Student: The target is the ribosomal silencing factor RsfS from Verrucomicrobiota, with this sequence: MGPEAEIVMSEDQTEKMLRSCCEALNSKKAEDIKILKMGDMCSIADYFIIATGTSQPHLKALNRSLEASLKDIGAELLGKERYRPSDWAVTDAIDVVIHVFSREAREFYALESLWKDAESLDVSQFLNQEDAVSSEA

The starting binder is an antibody Fv: VH: EVQLVQSGAEVKKPGSSVKVSCKASGGTLRLDTVSWVRQAPGQGLEWMGGIVVLFLTTNYAQKFQGRVTITADESTSTAYMELSSLRSEDTAVYYCARDSILLNENTSSWGQGTLVTVSS VL: NFMLTQPHSVSESPGKTVTISCTRSSGSIGRYDVYWYQQRPGSAPTTVIYRNNKRPSGVPDRFSGSIDSSSNSASLTISGLKTEDEADYYCQSKDDSRLLVVFGGGTKLTVL

Backbone model:
């Protein structure tokens, strides 16, 4: 695979990752899904996805769904040296980092405030028509 | 400014492990990446791996995968690097280096280095 | 994986300008930030350029960094060269944000 093919695959893969994650989060009824395009505001990722779970089992289900969906499209996930507190799950897919919080943890860690100037993207851009109808139901 | 202070020099036998610490003073590592870089005598800089402290996620150079473990303790503002199964070619100065995960931060800095000598 | 290629050594007279190149073997040099480090003998490296072209506090403005997409390279330029600039210089870049960090082989700058 040459440099140009790798570059094209990387951009396509990032969009596939965003779609996969948003669909997984939406299908498992995550709350307040927010997508931040980091641009030049973050040295470690191109996008953050931030979402809220309503209970510990819900956070676990969201995290498992994210990991499964990313692995299905061949995304590489970075390991962790230790786990975050149980009310904040991080899935690090290198160019896309997904944060699933309890409501209280989301407010406490306030990642959105650290990057308040980042462009926020509408989650509906990354859902297919069938998934969008399901979330409204 | 945040200063990185590393643990002292170590002399190790082949087959053993070494754990080097890197403590931030005058600040925290919470919003930083910390990299570990080594330099064998007369050689260039070689990246071993790093950690995003806020996320506690790690990434390792393929050469060191399986022998290196990088950790961080946010409460003490200390990062660690442990290298196992030491060989004589692991003799080097080991550096930690930090960089901010936020834009427009002027926080790049290096620890003073830790000499690890592996001799039979 | 990719490599960063630097000249092994460069030399120039005091007061002149030197440019040290850093050529990336695959992937775009402009996709991820390039850093430059100065290392004097017996000392830890220090950052002279971060994020392609920014200087840490305390680094003189005669140090500058640039990116050239057409040659897929980064450059460190030192103008008004001083004898104290004699050191080894390393570039650094990444692959896929944080998957792989690579240093160039280093360039020994001699000020004659």
């Amino acid at each position: 695979m040459g440099p140009e093919a790798e570059i094209v695959m990387s951009e396509d893969q990032t969009e596939k990752m965003l779609r996969s994650c948003c669909e997984a989060l939406n299908s498992k009824k995550a709350e307040d899904i927010k997508i931040l395009k980091m641009g030049d505001m973050c040295s470690i990722a191109d996008y953050f996805i931030i979402a809220t779970g309503t209970s510990q089992p819900h956070l676990k289900a969201l995290n498992r769904s994210l990991e499964a969906s990313l692995k299905d499209i061949g995304a590489e996930l970075l390991g962790k040296e230790r786990y975050r507190p149980s009310d904040w799950a991080v899935t690090d897919a290198i160019d896309v980092v997904i944060h699933v919080f309890s409501r209280e943890a989301r407010e406490f860690y306030a990642l959105e405030s650290l990057w308040k100037d980042a462009e926020s993207l509408d989650v509906s851009q990354f859902l297919n028509q069938e998934d969008a109808v399901s979330s409204e139901a | 400014e945040v200063q990185l202070v590393q643990s002292g020099a170590e002399v190790k036998k082949p087959g053993s492990s070494v754990k080097v610490s890197c403590k931030a003073s005058g600040g925290t590592l919470r919003l930083d990446t910390v990299s570990w870089v080594r330099q064998a005598p007369g050689q260039g800089l070689e990246w071993m791996g790093g950690i995003v402290v806020l996320f506690l996620t790690t990434n390792y150079a393929q050469k060191f995968q399986g022998r290196v473990t990088i950790t961080a303790d946010e409460s003490t503002s200390t990062a660690y690097m442990e290298l196992s199964s030491l060989r004589s070619e692991d003799t080097a100065v080991y550096y930690c280096a930090r960089d901010s995960i936020l834009l427009n931060e002027n926080t790049s800095s290096w620890g003073q280095g830790t000499l690890v000598t592996v001799s039979s | 994986n990719f490599m960063l290629t630097q000249p092994h050594s460069v030399s120039e007279s005091p007061g002149k300008t030197v440019t040290i190149s850093c050529t990336r073997s695959s992937g775009s040099i402009g996709r991820y930030d390039v850093y430059w480090y100065q290392q004097r003998p017996g000392s830890a490296p220090t950052t002279v350029i971060y994020r392609n072209n920014k200087r840490p506090s305390g680094v003189p403005d005669r140090f500058s960094g640039s990116i050239d997409s057409s040659s897929n390279s980064a450059s460190l330029t030192i103008s008004g060269l001083k004898t104290e600039d004699e050191a080894d210089y390393y570039c650094q870049s990444k692959d896929d944000s944080r998957l792989l960090v690579v240093f160039g082989g280093g360039t020994k700058l001699t000020v004659l």

What is the site like?

Tutor: It includes a target loop from Asp40 to Asp46, strands bearing Phe48, Trp88, Val90 and His99, and a patch around Leu114 and Trp115. Binder residues are marked VH or VL and numbered sequentially along each chain. All structures and outcomes here are computed predictions, untested by experiment.

Student: Does VH Val52 to Tyr favour binding or disfavour it?

Tutor: It is predicted to disfavour it heavily. The valine, in CDR-H2, rests against target Ile44. With tyrosine, the complex cannot be modelled reliably, so crowding by the large ring is only an inference. The starting design remains the current lead.

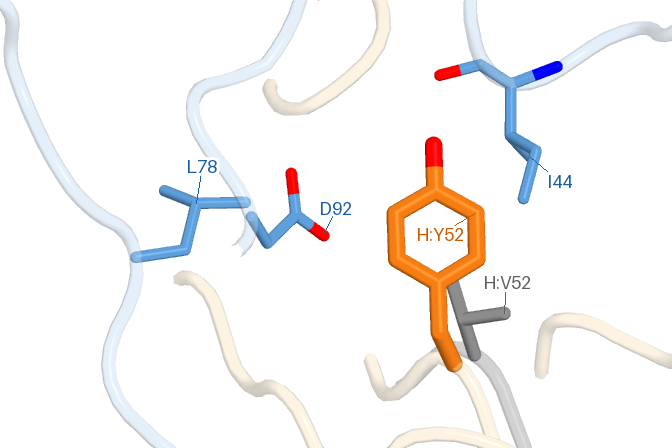
VH Val52 to Tyr is overlaid on the earlier pose, with the old side chain gray, the new one orange, and target Ile44, Leu78 and Asp92 blue. In every panel, a dashed line is a polar contact in that particular model; the text follows the consensus of the predictions, so the two can differ.

Student: With VH Leu103 to Lys, is the complex more or less stable?

Tutor: More stable, by prediction, and this candidate becomes the current lead. This CDR-H3 position keeps its backbone hydrogen bond to target Met41 and its contact with Asp40 and Cys42, while other packing shifts from Met41 to Ser43. VL Arg98 also gains contact with target Ile94. A positive charge plausibly suits the acidic Asp40, although no salt bridge appears.

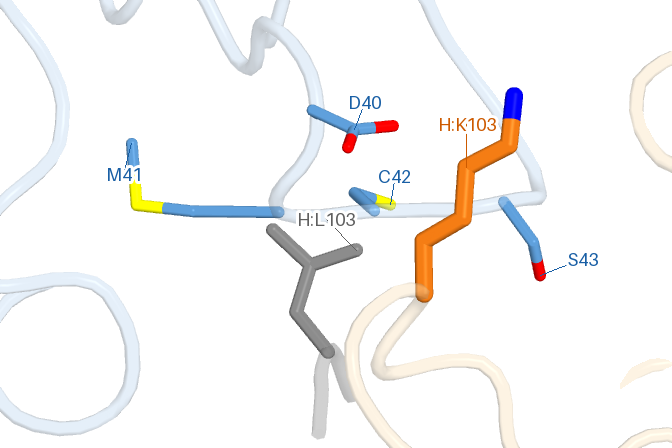
VH Leu103 to Lys is shown beside target Asp40, Met41, Cys42 and Ser43.

Student: Is the target bound less tightly after VH Lys103 to Met with VL Gly27 to Ser?

Tutor: Yes, less tightly in the model. Methionine lies along the same target loop but lacks the charge and loses the backbone bond to Met41. VL position 27, in CDR-L1, makes no lasting contact either way. Elsewhere, VL Arg98 trades target Ile94 for a salt bridge to Asp46, and VH Thr58 loses touch with target Glu81.

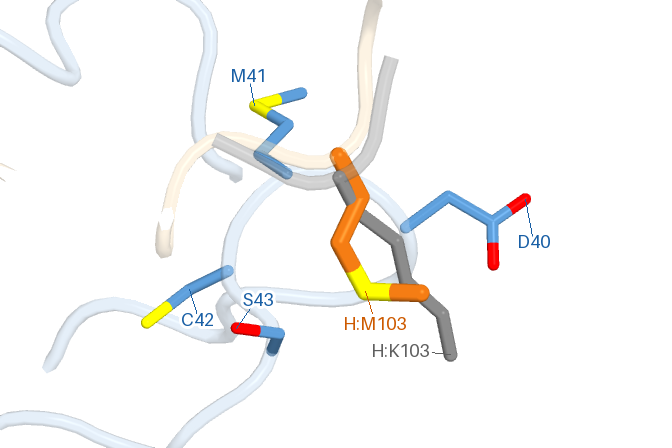
VH Lys103 to Met is shown with target Asp40 through Ser43.

Student: How would you classify binding with VH Lys103 to Met alone?

Tutor: Predicted binding is decreased, so this substitution is harmful even without the VL change. Packing against target Asp40, Cys42 and Ser43 persists, which points to the missing charge or the lost Met41 hydrogen bond as the likely cost.

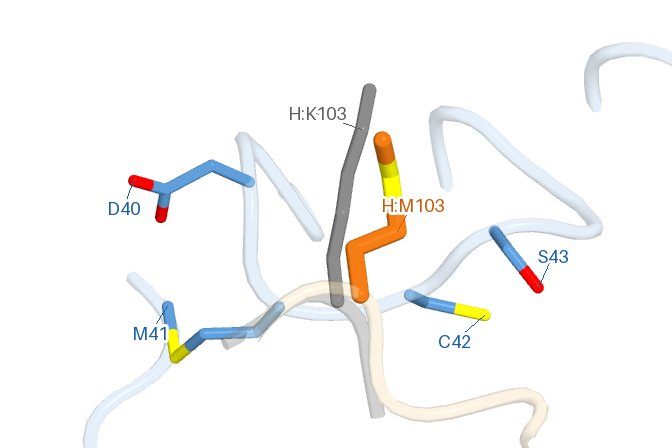
VH Lys103 to Met appears beside target Asp40, Met41, Cys42 and Ser43.

Student: Does VL Asp96 to Val make a stronger or weaker binder?

Tutor: Neither; computed binding is comparable. The CDR-L3 aspartate sits against target Ser43, whereas valine only grazes Ser43 and Ile44. That contact seems to matter little here, and the aspartate stays.

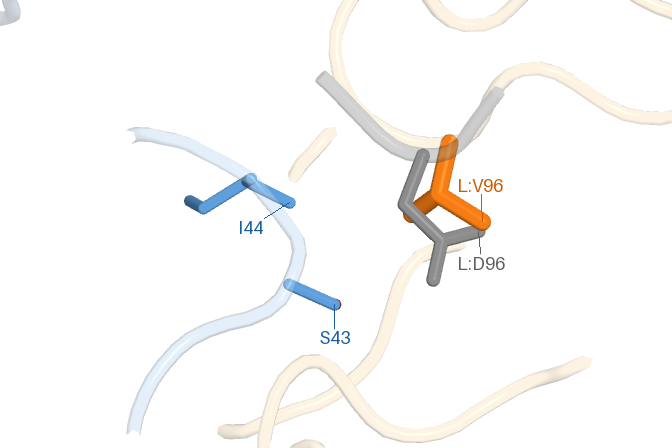
VL Asp96 to Val is shown near target Ser43 and Ile44.

Student: Where does VH Lys103 to Ile stand relative to the current lead?

Tutor: Behind it in predicted binding. Isoleucine touches target Asp40 through Ser43 but loses the backbone bond to Met41, and VL Arg98 leaves target Ile94. As with methionine, hydrophobic packing apparently cannot replace what lysine offers.

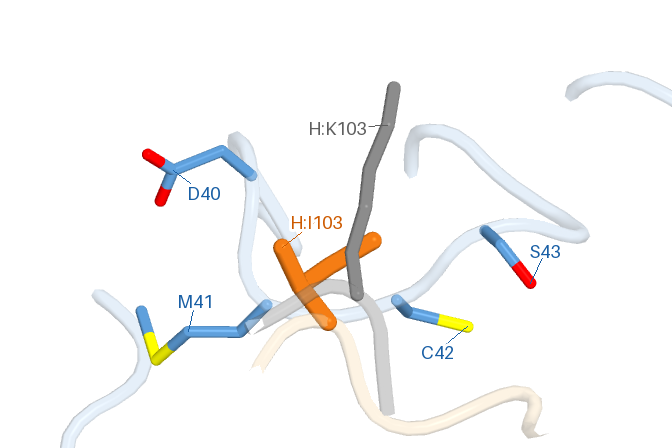
VH Lys103 to Ile is shown along target Asp40 through Ser43.

Student: Is binding favoured or disfavoured by VH Phe55 to Asp?

Tutor: Strongly disfavoured, the model says. This CDR-H2 ring nestles among target Ile44, Phe48, Trp88, Val90, Val97 and His99. The candidate has no trustworthy bound arrangement, but burying a negative charge in that largely hydrophobic pocket is probably costly.

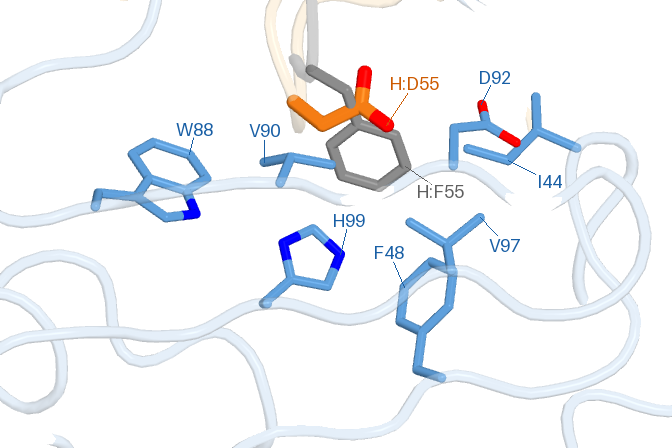
VH Phe55 to Asp is shown with target Ile44, Phe48, Trp88, Val90, Asp92, Val97 and His99.

Student: If VH Val52 to Asp and VL Arg31 to Gly go in together, is the complex more or less stable?

Tutor: It is expected to be far less stable, and its geometry is uncertain. VL Arg31, in CDR-L1, has no persistent contact in the current lead, so suspicion falls on placing a charge against target Ile44. This candidate cannot separate the two effects, though.

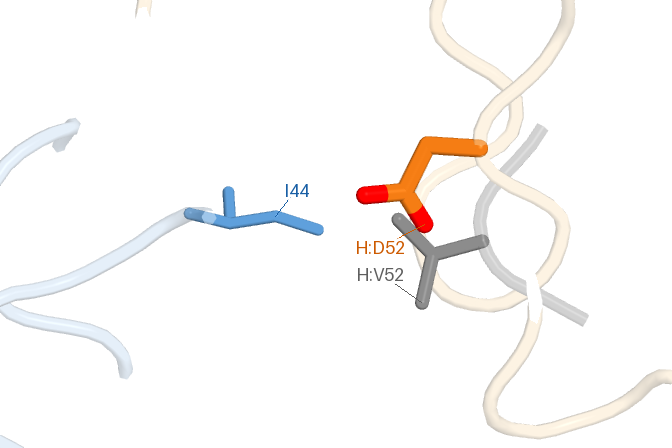
VH Val52 to Asp is shown with target Ile44.

Student: Is the target held less tightly after VH Lys103 to Arg with VL Leu99 to Tyr?

Tutor: No, about equally tightly, by prediction. Arginine keeps the backbone bond to target Met41 and adds a salt bridge to Asp40. In CDR-L3, leucine merely brushes target Leu78, while tyrosine meets Ile44, Leu78 and Asp92, hydrogen bonding to the last. VL Arg98 also gains target Ile44, Ala45 and a salt bridge to Asp46. The contacts do not explain why these additions bring no gain, and neither substitution is kept.

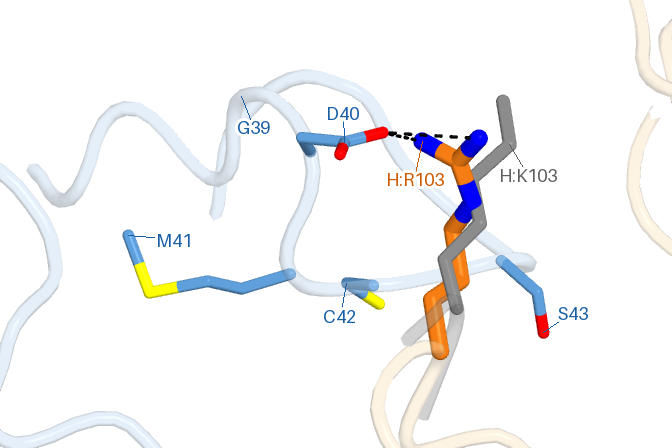
VH Lys103 to Arg is shown along target Gly39 through Ser43.

Student: Is binding increased, decreased or unchanged by VH Leu31 to Gln?

Tutor: Essentially unchanged in the model. Either CDR-H1 side chain leans on target Leu114, suggesting that this spot tolerates polarity. VH Leu102 gains contact with that same target leucine, while VH Thr58 loses target Glu81. The current lead stands.

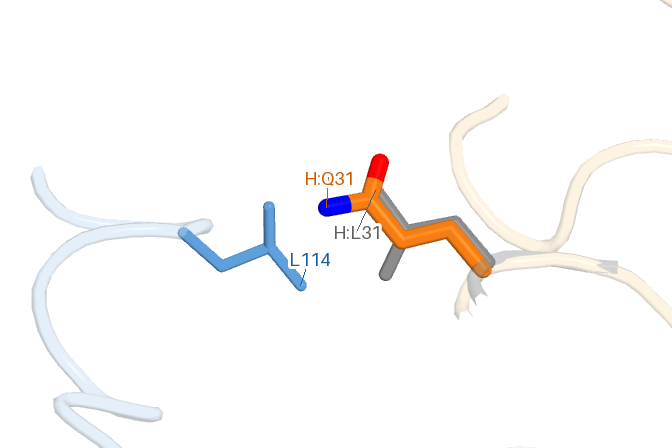
VH Leu31 to Gln is shown beside target Leu114.

Student: Would you call the VL Arg51 to Trp candidate stronger or weaker?

Tutor: Neither; its predicted affinity is similar, so arginine stays. Neither residue at this CDR-L2 position engages the target consistently. Elsewhere, VH Phe55 gains target Arg84 and Leu111 but loses Val97, and VH Thr57 loses target Asp92, with no evident net effect.

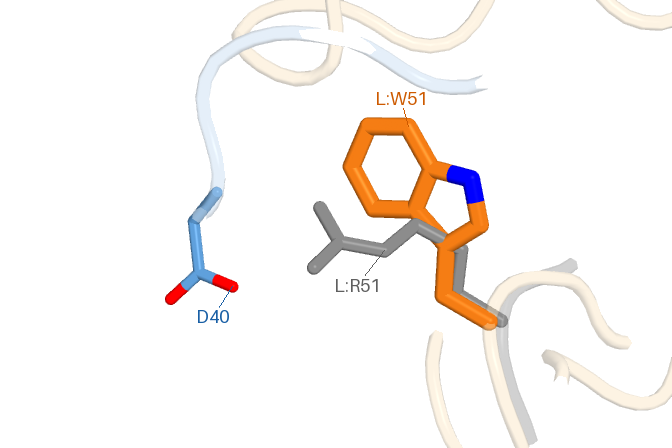
VL Arg51 to Trp is shown with target Asp40.

Student: Where does VH Ser100 to Tyr place against the current lead?

Tutor: Level with it in computed binding, and it is not carried forward. Both CDR-H3 residues hydrogen bond to target Ser43 through their backbone, which may be why the side chain matters little.

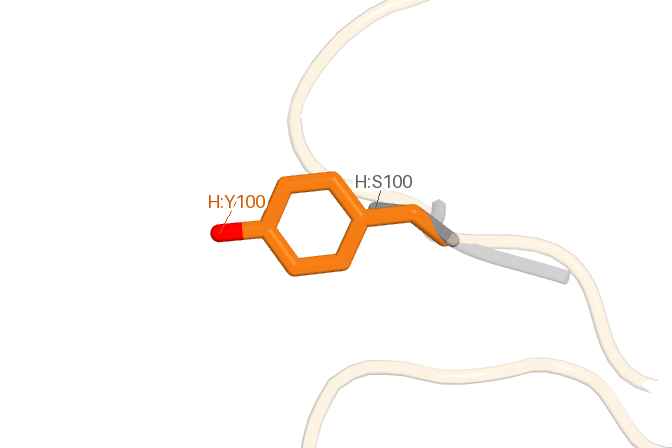
VH Ser100 to Tyr is shown with no target residue close enough to draw.

Student: Does VL Ser97 to Arg favour binding or disfavour it?

Tutor: It is predicted to favour it, and this candidate becomes the current lead. The CDR-L3 serine lies against target Ile44 and Ile94, while arginine forms salt bridges with Asp46 and Asp95. Its length and positive charge seem well matched to this acidic patch.

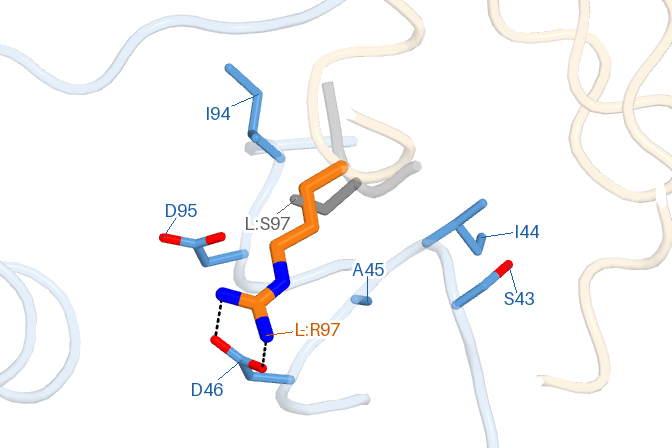
VL Ser97 to Arg is shown with target Ser43 through Asp46, Ile94 and Asp95.

Student: With VH Phe55 to Thr and VH Leu102 to Lys, is the complex more or less stable?

Tutor: More stable, as modelled, so both are kept. Threonine retains only target Val90 from the ring's contacts, but neighbouring VH Leu54 now reaches target Phe48 and His99, perhaps compensating. The VH Val53 backbone also bonds to target Arg84. In CDR-H3, lysine preserves leucine's contact with target Trp115 and adds a hydrogen bond to the Leu114 backbone. Against that, VH Thr57 stops packing against target Asp92, and VH Thr58 loses its hydrogen bonding to target Gly79. Neither substitution can be credited alone.

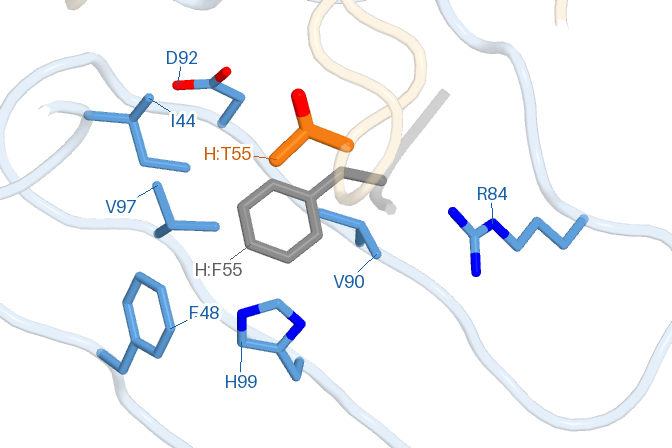
VH Phe55 to Thr is shown among target Ile44, Phe48, Arg84, Val90, Asp92, Val97 and His99.

Student: Which design is best overall?

Tutor: The one combining VH Phe55 to Thr, VH Leu102 to Lys, VH Leu103 to Lys and VL Ser97 to Arg. Its predicted binding is far better than the start's, and its interface is modelled with confidence. Its sequence is: VH: EVQLVQSGAEVKKPGSSVKVSCKASGGTLRLDTVSWVRQAPGQGLEWMGGIVVLTLTTNYAQKFQGRVTITADESTSTAYMELSSLRSEDTAVYYCARDSIKKNENTSSWGQGTLVTVSS VL: NFMLTQPHSVSESPGKTVTISCTRSSGSIGRYDVYWYQQRPGSAPTTVIYRNNKRPSGVPDRFSGSIDSSSNSASLTISGLKTEDEADYYCQSKDDRRLLVVFGGGTKLTVL

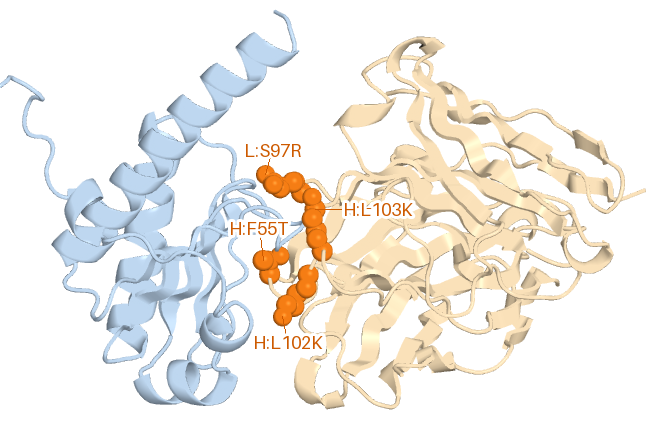
The whole final complex is shown with the target pale blue, the binder pale orange, and side chains that differ from the start as orange spheres.

Student: What does this target want from a binder?

Tutor: The predictions favour positive side chains beside its acidic loops: VH Lys103 near target Asp40, and VL Arg97 reaching target Asp46 and Asp95. They also favour preserving the backbone pairing of VH Ile101 and VH Lys103 with target Ser43 and Met41.

The hydrophobic centre is best served by compact VH Val52 on target Ile44, VH Ile101 on target Ile44 and Trp115, and VH Leu54 on target Phe48, Trp88 and His99. VH position 55 need not be aromatic, since threonine serves, at least alongside VH Lys102.

The predictions argue against tyrosine and probably aspartate at VH position 52, aspartate at VH position 55, and leucine, methionine or isoleucine at VH position 103. Extra contacts alone do not guarantee better predicted binding.